Substitutions in a minibinder against a Micrococcales helicase associated domain-containing protein

Target sequence, possibly a single domain of the protein: MRNLKDILAFYETEGRLPTTSERTARQRALGAWLHRRRQDVVSGTLSATYREALSVIPGWEAPSTWRADNETRWHRRLDEVAEYLAAGHGWPRHKGFADEAERILGVWLHVQRISHRQGKLDAARKAKLNESLPGWREGWPRSGGRAARSDLA

Starting minibinder, 85 residues: NKEFEEQLEAQFKKHKAEMDGADTVEDMQSVLSRFNIAIENVLIDFLSDPSYSDEEYEEIFDQFQRLSEKYEKEFEDKIERDAAS

The predicted pose of the binder on its target:
């Protein structure tokens, strides 16, 4: 039960599952433990308790690839920006001395805007941004009727 | 941006050493995943620096895309060679 709890905490913190090549001995032990549970799946001997507990992590039964990890992290950022807006904040800012959490989301969003301008934003990702973050390409509302602050950049 | 390139190359060298020590394809995938997190953190630091212009931000991001694609290919080629052996 401690290994399972620590794996879930690692997943929540890192956005990925531990492997046997992690930097700390505890993390490597978690990777080895998880590898054994994947073998239990193959052999049909995985306990119902472990199956239920691990099922909260989609795709845990196979080791993740770096591409899958990137995709998971991208969707996590999308959700975080959506939550930031739902809390009543404006669009997160990417520069200045805004706190680290806002800065991370602001940079992530800015990268999507740059990618879109360059014609390099994947169509599936563009659709998710349009669906989850309406107005994301503009970043802020314009002052109607007042010619004031276009030179602020 | 020379400093940005140097910091990405430093991350590449660090993670290449970890990749060279990895025993399995699963472990190599993990190293590359950590590398991508590390270079994204460098990108965040540079794209949050208010001393750069919007044009400079786009140039830094273009650098990031080119260098990250180059380094990822080098890592993937290593993974393919070891999987074939």
């Amino acid at each position: 039960m401690r290994n399972l709890k620590d794996i879930l905490a690692f997943y929540e913190t890192e956005g990925r599952l531990p492997t046997t090549s992690e930097r700390t001995a505890r993390q490597r032990a978690l990777g080895a433990w998880l590898h054994r549970r994947r073998q239990d799946v193959v052999s049909g001997t995985l306990s119902a308790t472990y199956r239920e507990a691990l099922s909260v992590i989609p795709g845990w039964e196979a080791p993740s690839t770096w591409r899958a990890d990137n995709e998971t992290r991208w969707h996590r950022r999308l959700d975080e920006v959506a939550e930031y807006l739902a809390a009543g904040h404006g669009w997160p800012r990417h520069k200045g001395f805004a706190d680290e959490a806002e800065r991370i989301l602001g940079v992530w969003l800015h990268v999507q805007r740059i990618s879109h301008r360059q014609g390099k934003l994947d169509a599936a990702r563009k659709a998710k941004l349009n669906e989850s973050l309406p107005g994301w390409r503009e970043g802020w509302p314009r002052s109607g009727g007042r010619a004031a602050r276009s030179d602020l950049a | 941006n020379k400093e940005f390139e140097e910091q990405l190359e430093a991350q590449f060298k660090k993670h290449k050493a970890e990749m060279d020590g990895a025993d399995t394809v699963e472990d190599m995938q993990s190293v590359l995943s950590r590398f991508n997190i590390a270079i994204e953190n460098v990108l965040i630091d540079f794209l949050s620096d208010p001393s750069y212009s919007d044009e400079e931000y786009e140039e830094i991001f273009d650098q990031f895309q080119r260098l990250s694609e180059k380094y990822e290919k080098e890592f993937e080629d290593k993974i393919e060679r070891d999987a074939a052996s």

The site on this helicase associated domain-containing protein spanned helices and loops, and the binder met it mainly through its second and third helices. Binder Gln29, Leu32, Ser33, Asn36, Glu72 and Glu76 gathered around target Trp66. Binder Ile44, Leu47 and Phe61 covered a hydrophobic strip formed by target Ile104, Val107, Val111 and Ile114. Elsewhere, acidic binder side chains paired with target Arg67, Arg73 and Arg117.

All structures and outcomes here were computed predictions of the interface, not measurements. Each variant was made from the working design, the best one up to that point, and compared with it.

The first variant combined Gln29 to Trp with Leu43 to Lys, and in the prediction it appeared highly detrimental to binding. Both positions lay in binder helix 2. Gln29 had rested against target Thr65 and hydrogen bonded to the backbone of Trp66, while Leu43 had only grazed target Val111. The variant could not be placed on the target with confidence. Either the bulky ring or the new charge near a hydrophobic surface could have been responsible.

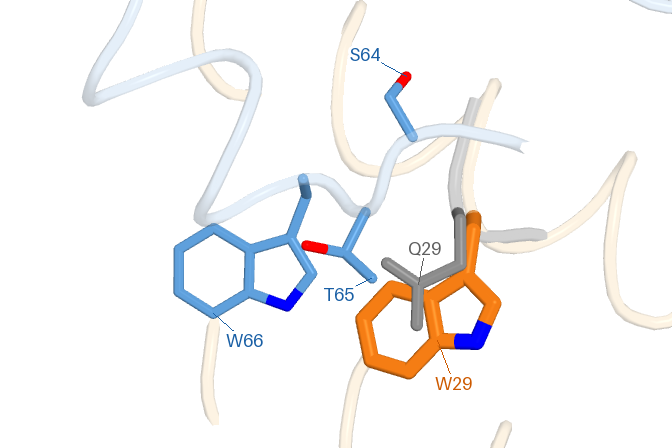
Gln29 to Trp, overlaid on the earlier pose, with the old side chain in gray, the new one in orange and target Ser64, Thr65 and Trp66 in blue. In every panel, a dashed line is a polar contact in that particular model; a bond that most other predictions lack is treated as absent in the text.

Glu58 to Gln, in helix 3, reduced predicted target engagement relative to the working design. The glutamate had lain against target Ile114 and formed a salt bridge with Arg117, whereas the glutamine hardly reached either. Other contacts also went, including the hydrogen bonds from binder Gln65 to target Lys120 and from binder Glu76 to target Trp66. Because glutamine is similar in size but neutral, the result suggested that the charge mattered.

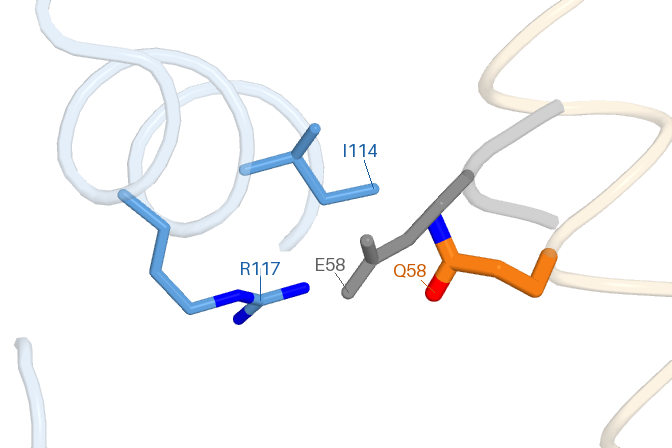
Glu58 to Gln, with target Ile114 and Arg117.

For Arg34 to Gln, in helix 2, the computed verdict was neutral for binding. The arginine had formed a salt bridge with target Glu22 but also pressed against the like-charged target Arg16. Glutamine made only glancing contact with target Arg16 and Arg23. Losing an attraction and a repulsion together may have left the balance unchanged. The substitution was not kept.

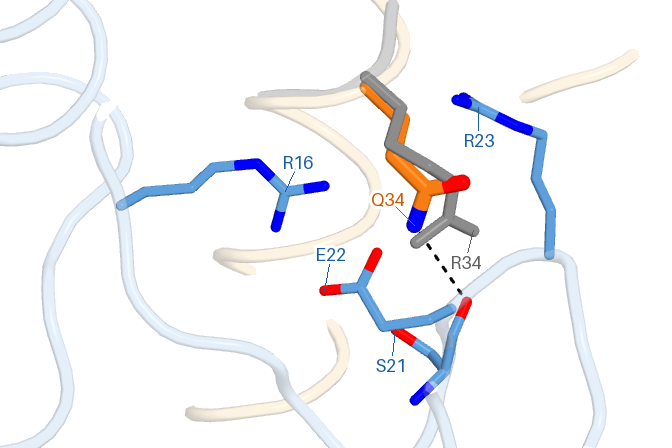
Arg34 to Gln, with target Arg16, Ser21, Glu22 and Arg23.

The variant with Glu58 to Ser and Phe61 to Arg was expected to bind far less tightly than the working design. These helix 3 residues had supplied a salt bridge to target Arg117 and packing against Val111 and Ile114, and no reliable complex emerged once they were replaced. Removing an acid while placing a positive charge over the hydrophobic strip was plausibly unfavorable on both counts, although the effects were not separated.

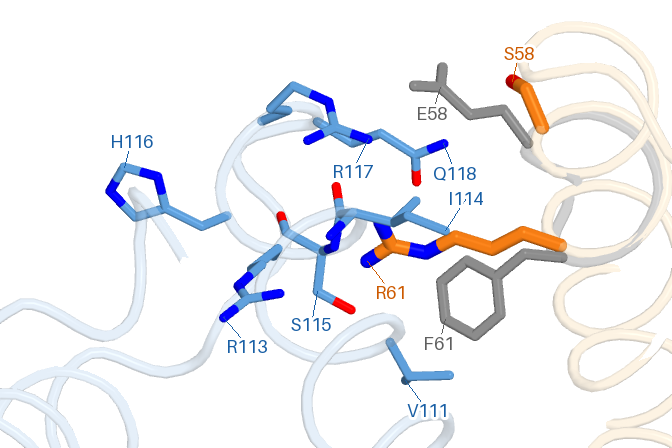
Glu58 to Ser and Phe61 to Arg, overlaid on the earlier pose, with target Val111, Ile114 and Arg117.

Gln29 to Asn with Ser30 to Lys, both in helix 2, appeared strongly detrimental to modelled binding. Asparagine preserved the contact with target Thr65 and the hydrogen bond to the Trp66 backbone. Lysine found no stable partner, whereas serine had hydrogen bonded to target Arg16 and touched Thr19. Binder Glu26 and Ser33 also lost their packing against target Pro63 and Trp66, respectively. A long, positive side chain near target Arg16 seemed the likelier cause, but it was never tried alone.

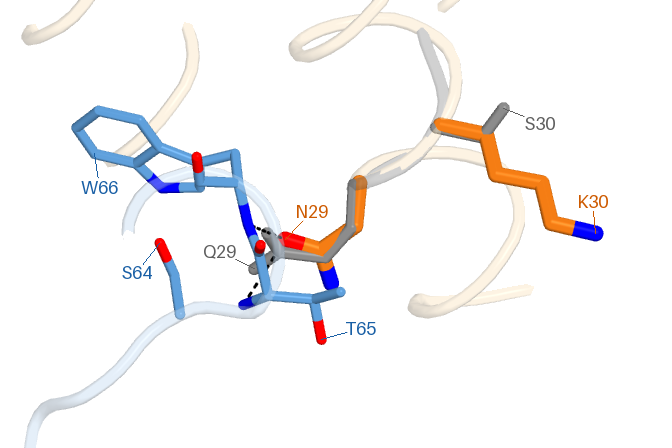
Gln29 to Asn and Ser30 to Lys, with the old binder overlaid on the new pose beside target Ser64, Thr65 and Trp66.

With Ile44 to Val, in helix 2, predicted engagement was comparable to that of the working design. Valine sat against target Ile104 and Val107 just as isoleucine had, so the smaller branched side chain seemed sufficient for this part of the hydrophobic strip. The working design retained Ile44.

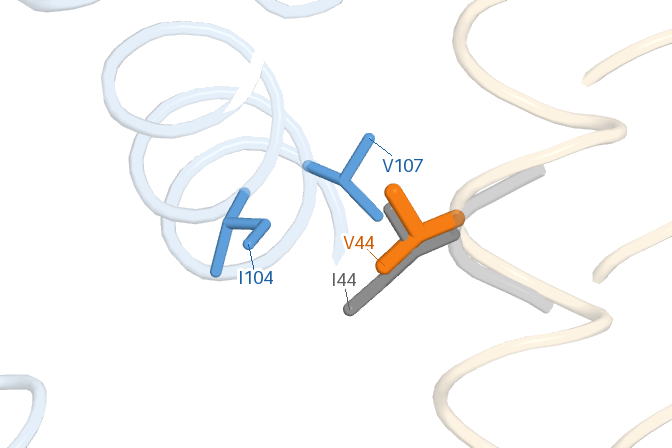
Ile44 to Val, with target Ile104 and Val107.

Asn36 to Ile and Ser48 to Gln, made together in helix 2, were computed to be severely destabilizing for binding. Asn36 had lain against target Trp66 and Ser48 against target Arg103, and the variant had no dependable binding pose. Branching at position 36 or extra length at 48 might have disturbed the fit, but the contacts did not settle the cause.

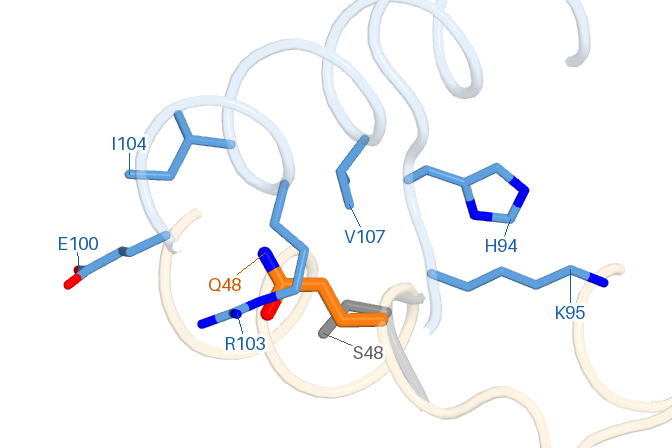
Ser48 to Gln, overlaid on the earlier pose, with target His94, Lys95, Arg103 and Ile104.

The Gln29 to Met variant was expected to bind much less tightly than the working design. Its position on the target became uncertain. Methionine has roughly the reach of glutamine but lacks the amide that had hydrogen bonded to the backbone of target Trp66. This single substitution suggested that filling the space beside target Thr65 was not enough.

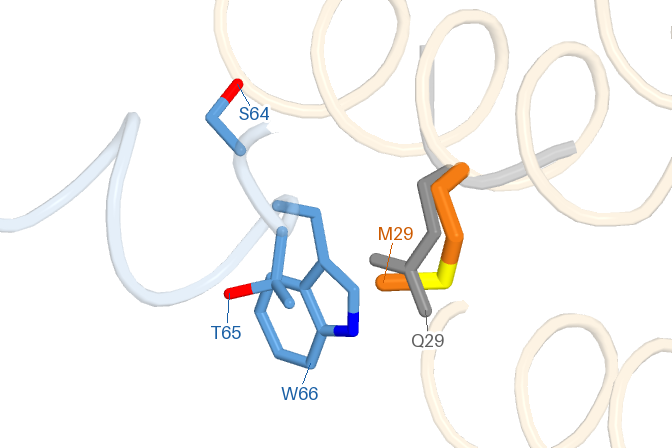
Gln29 to Met, overlaid on the earlier pose, with target Ser64, Thr65 and Trp66.

Glu26 to Lys, near the start of helix 2, appeared very detrimental to predicted binding. The glutamate had leaned on target Pro63, and with lysine no convincing complex was obtained. Glu26 had made no salt bridge to the target, so its contacts did not explain the size of the loss. Reversing the charge in the neighborhood of target Arg38 was one possible reason.

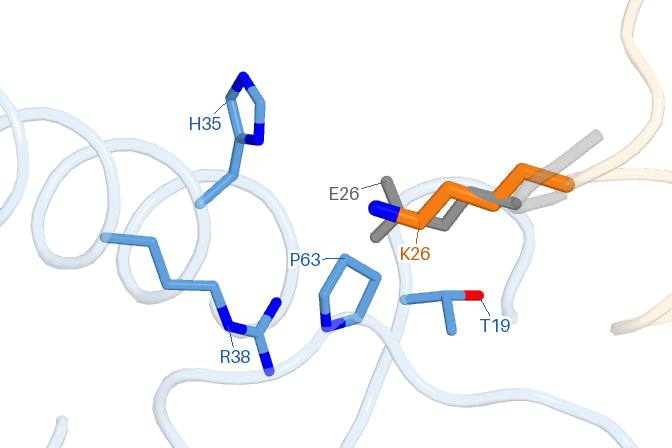
Glu26 to Lys, with target Thr19, His35, Arg38 and Pro63.

Phe61 to Leu, in helix 3, left modelled engagement about level with the working design. Leucine maintained the packing against target Val111 and Ile114, suggesting that hydrophobic bulk mattered more than an aromatic ring. Binder Ile44 and Asp45 gained contacts with target Arg103, including a salt bridge from Asp45, without a clear net benefit. Phe61 stayed.

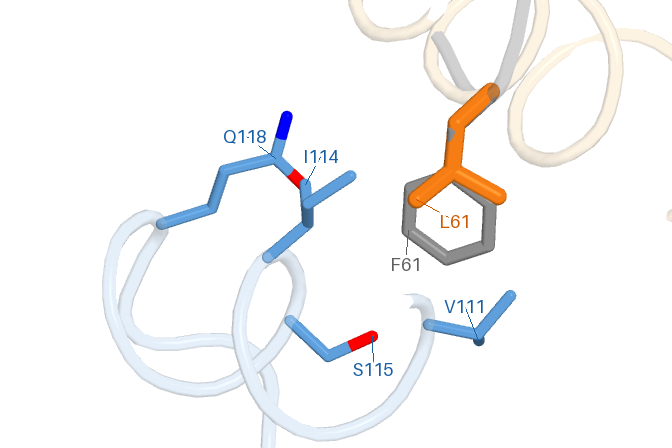
Phe61 to Leu, with target Val111, Ile114, Ser115 and Gln118.

For Leu32 to Glu, in helix 2, the predicted verdict was strongly destabilizing for binding. Leucine had packed against target Trp66, and the glutamate variant could not be positioned reliably. A carboxylate is costly to remove from water and was probably a poor replacement for a hydrocarbon beside the indole ring.

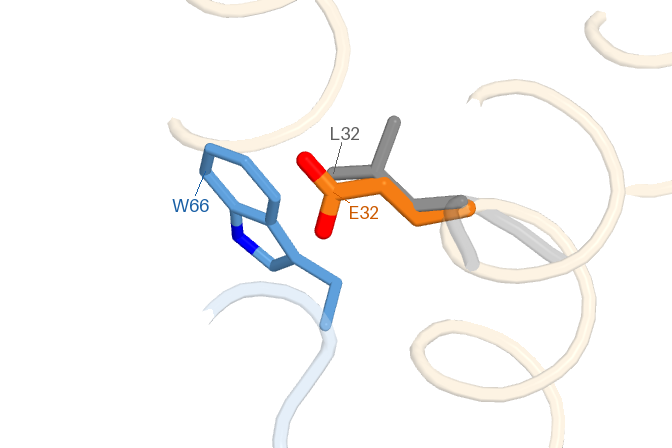
Leu32 to Glu, overlaid on the earlier pose, with target Trp66.

The Glu26 to Arg variant was expected to bind less tightly than the working design. Arginine still rested on target Pro63. Backbone hydrogen bonds appeared from binder Ile44 to target Arg103 and from binder Tyr52 to target Lys95, while binder Ser30 lost its packing against target Thr19. The setback was smaller than with lysine, but both results were consistent with a positive charge being unwelcome at position 26.

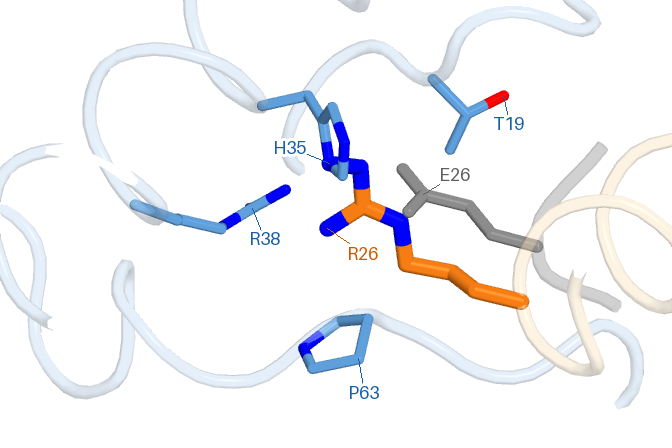
Glu26 to Arg, with target Thr19, His35, Arg38 and Pro63.

Leu47 to Lys, late in helix 2, appeared highly detrimental to computed binding. Leucine had covered target Val107 while its backbone hydrogen bonded to target His94. The variant gave no trustworthy pose. Since lysine could in principle make the same backbone bond, the likelier problem was a charged side chain on the hydrophobic strip.

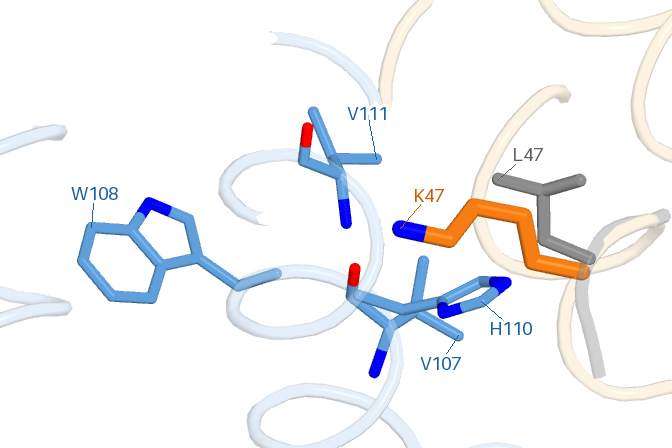
Leu47 to Lys, overlaid on the earlier pose, with target Val107, Trp108, His110 and Val111.

Lys14 to Arg, in helix 1, had little effect on predicted target engagement. Both side chains put a positive charge close to target Arg23, so any repulsion presumably persisted. The starting sequence remained the working design.

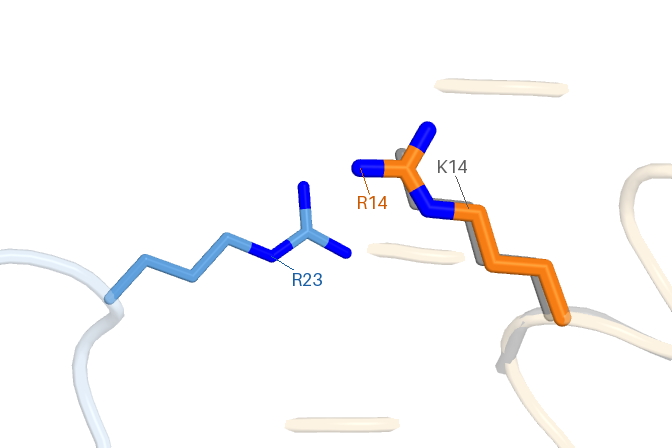
Lys14 to Arg, with target Arg23.

For Asp54 to Glu, early in helix 3, the computed verdict was stabilizing for binding. Aspartate had only brushed target Lys95, whereas glutamate formed a hydrogen bond with target His110 and a salt bridge with Arg117. The extra methylene seemed to bring the same charge within reach of new partners. A hydrogen bond also appeared between binder His15 and target Arg23. This variant became the working design.

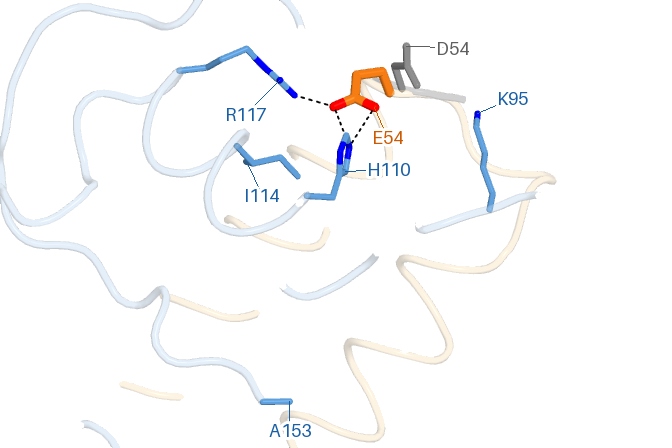
Asp54 to Glu, with target Lys95, His110, Ile114 and Arg117.

The variant with Glu40 to Leu and Glu58 to Asp was expected to bind far less tightly than the new working design. Glu40 in helix 2 had formed a salt bridge with target Arg73, and Glu58 in helix 3 with target Arg117. With one acid removed and the other shortened, the binder could not be confidently placed. This variant alone did not show how much each substitution contributed.

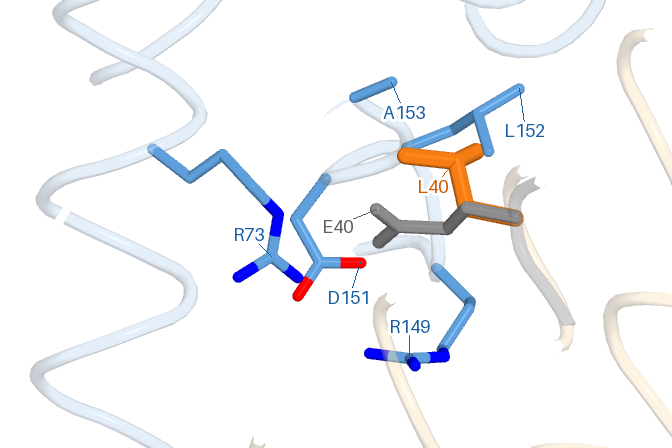
Glu40 to Leu, overlaid on the earlier pose, with target Arg73, Arg149 and Asp151.

Gln29 to Lys appeared strongly detrimental to predicted binding. Lysine held neither target Thr65 nor the Trp66 backbone and made no other lasting contact. Binder His15 and Glu18 also lost their hydrogen bond and salt bridge to target Arg23. Alongside the methionine result, this pointed to a need for an amide at position 29, in keeping with the local contacts that asparagine had preserved.

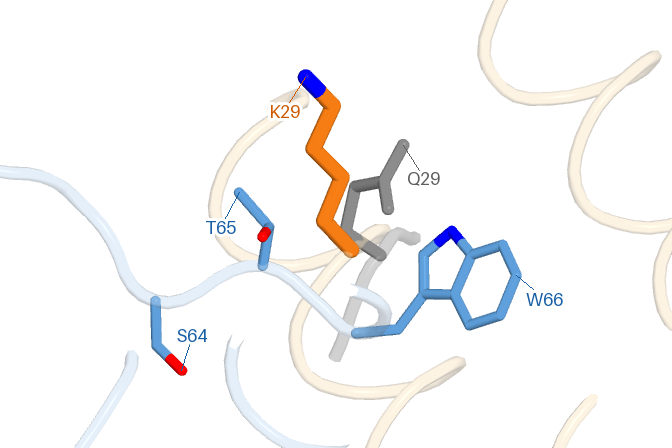
Gln29 to Lys, with target Ser64, Thr65 and Trp66.

Glu40 to Leu on its own greatly reduced modelled engagement relative to the working design. Leucine could not replace the salt bridge to target Arg73, and again no reliable complex was found, which suggested that this charge pair was an important anchor. The substitution was enough to account for the earlier loss with Glu58 to Asp, leaving the effect of that aspartate unknown.

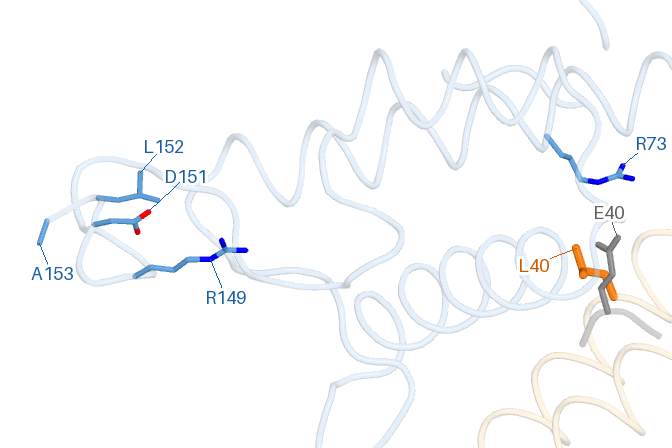
Glu40 to Leu, with target Arg73, Arg149 and Asp151.

Asp27 to Gly and Ile37 to Val, made together in helix 2, were computed to be stabilizing for binding. In the working design Asp27 had packed against target Ser21, whereas glycine only skimmed Thr19 and Ser21. Valine kept isoleucine's contact with target Arg73, and binder Asn36 lost its packing against target Trp66. These contacts did not explain the gain, and neither substitution could be credited alone. Both were carried forward.

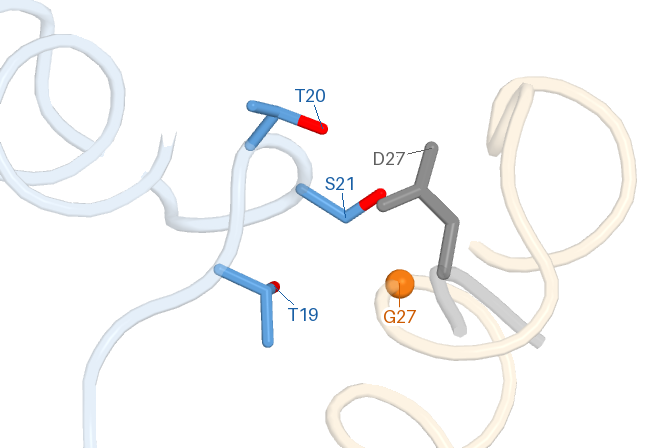
Asp27 to Gly, with target Thr19, Thr20 and Ser21.

The best design overall thus carried Asp27 to Gly, Ile37 to Val and Asp54 to Glu. It was predicted to bind far better than the starting design, and its interface was modelled with confidence.

Final sequence: NKEFEEQLEAQFKKHKAEMDGADTVEGMQSVLSRFNVAIENVLIDFLSDPSYSEEEYEEIFDQFQRLSEKYEKEFEDKIERDAAS

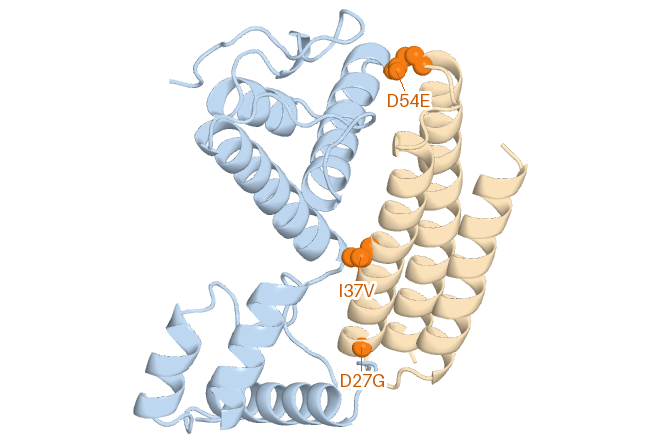
The final complex, with the target in pale blue, the binder in pale orange and the side chains that differ from the start as orange spheres.

Taken together, the predictions favored a binder that met the target's arginines with acids long enough to reach them: Glu40 for target Arg73, and Glu54 and Glu58 for target Arg117. Around target Trp66, they favored an amide at binder position 29 to hydrogen bond with the backbone and a nonpolar Leu32 for packing. Along the strip from target Ile104 to Ile114, they favored hydrophobic side chains at binder positions 44, 47 and 61, with valine tolerated at 44 and leucine at 61. The smaller Gly27 and Val37 were favored as a pair, while arginine at 14 and glutamine at 34 made little difference.

The predictions argued against a positive charge at binder position 26, methionine or lysine at 29, a charged replacement for Leu32 or Leu47, and removal of the acid at 40 or 58. Trp29, Lys30, Ile36, Lys43, Gln48 and Arg61 were also suspect in the binder, though with less certainty, because each fared poorly in company with another substitution and was never tried alone.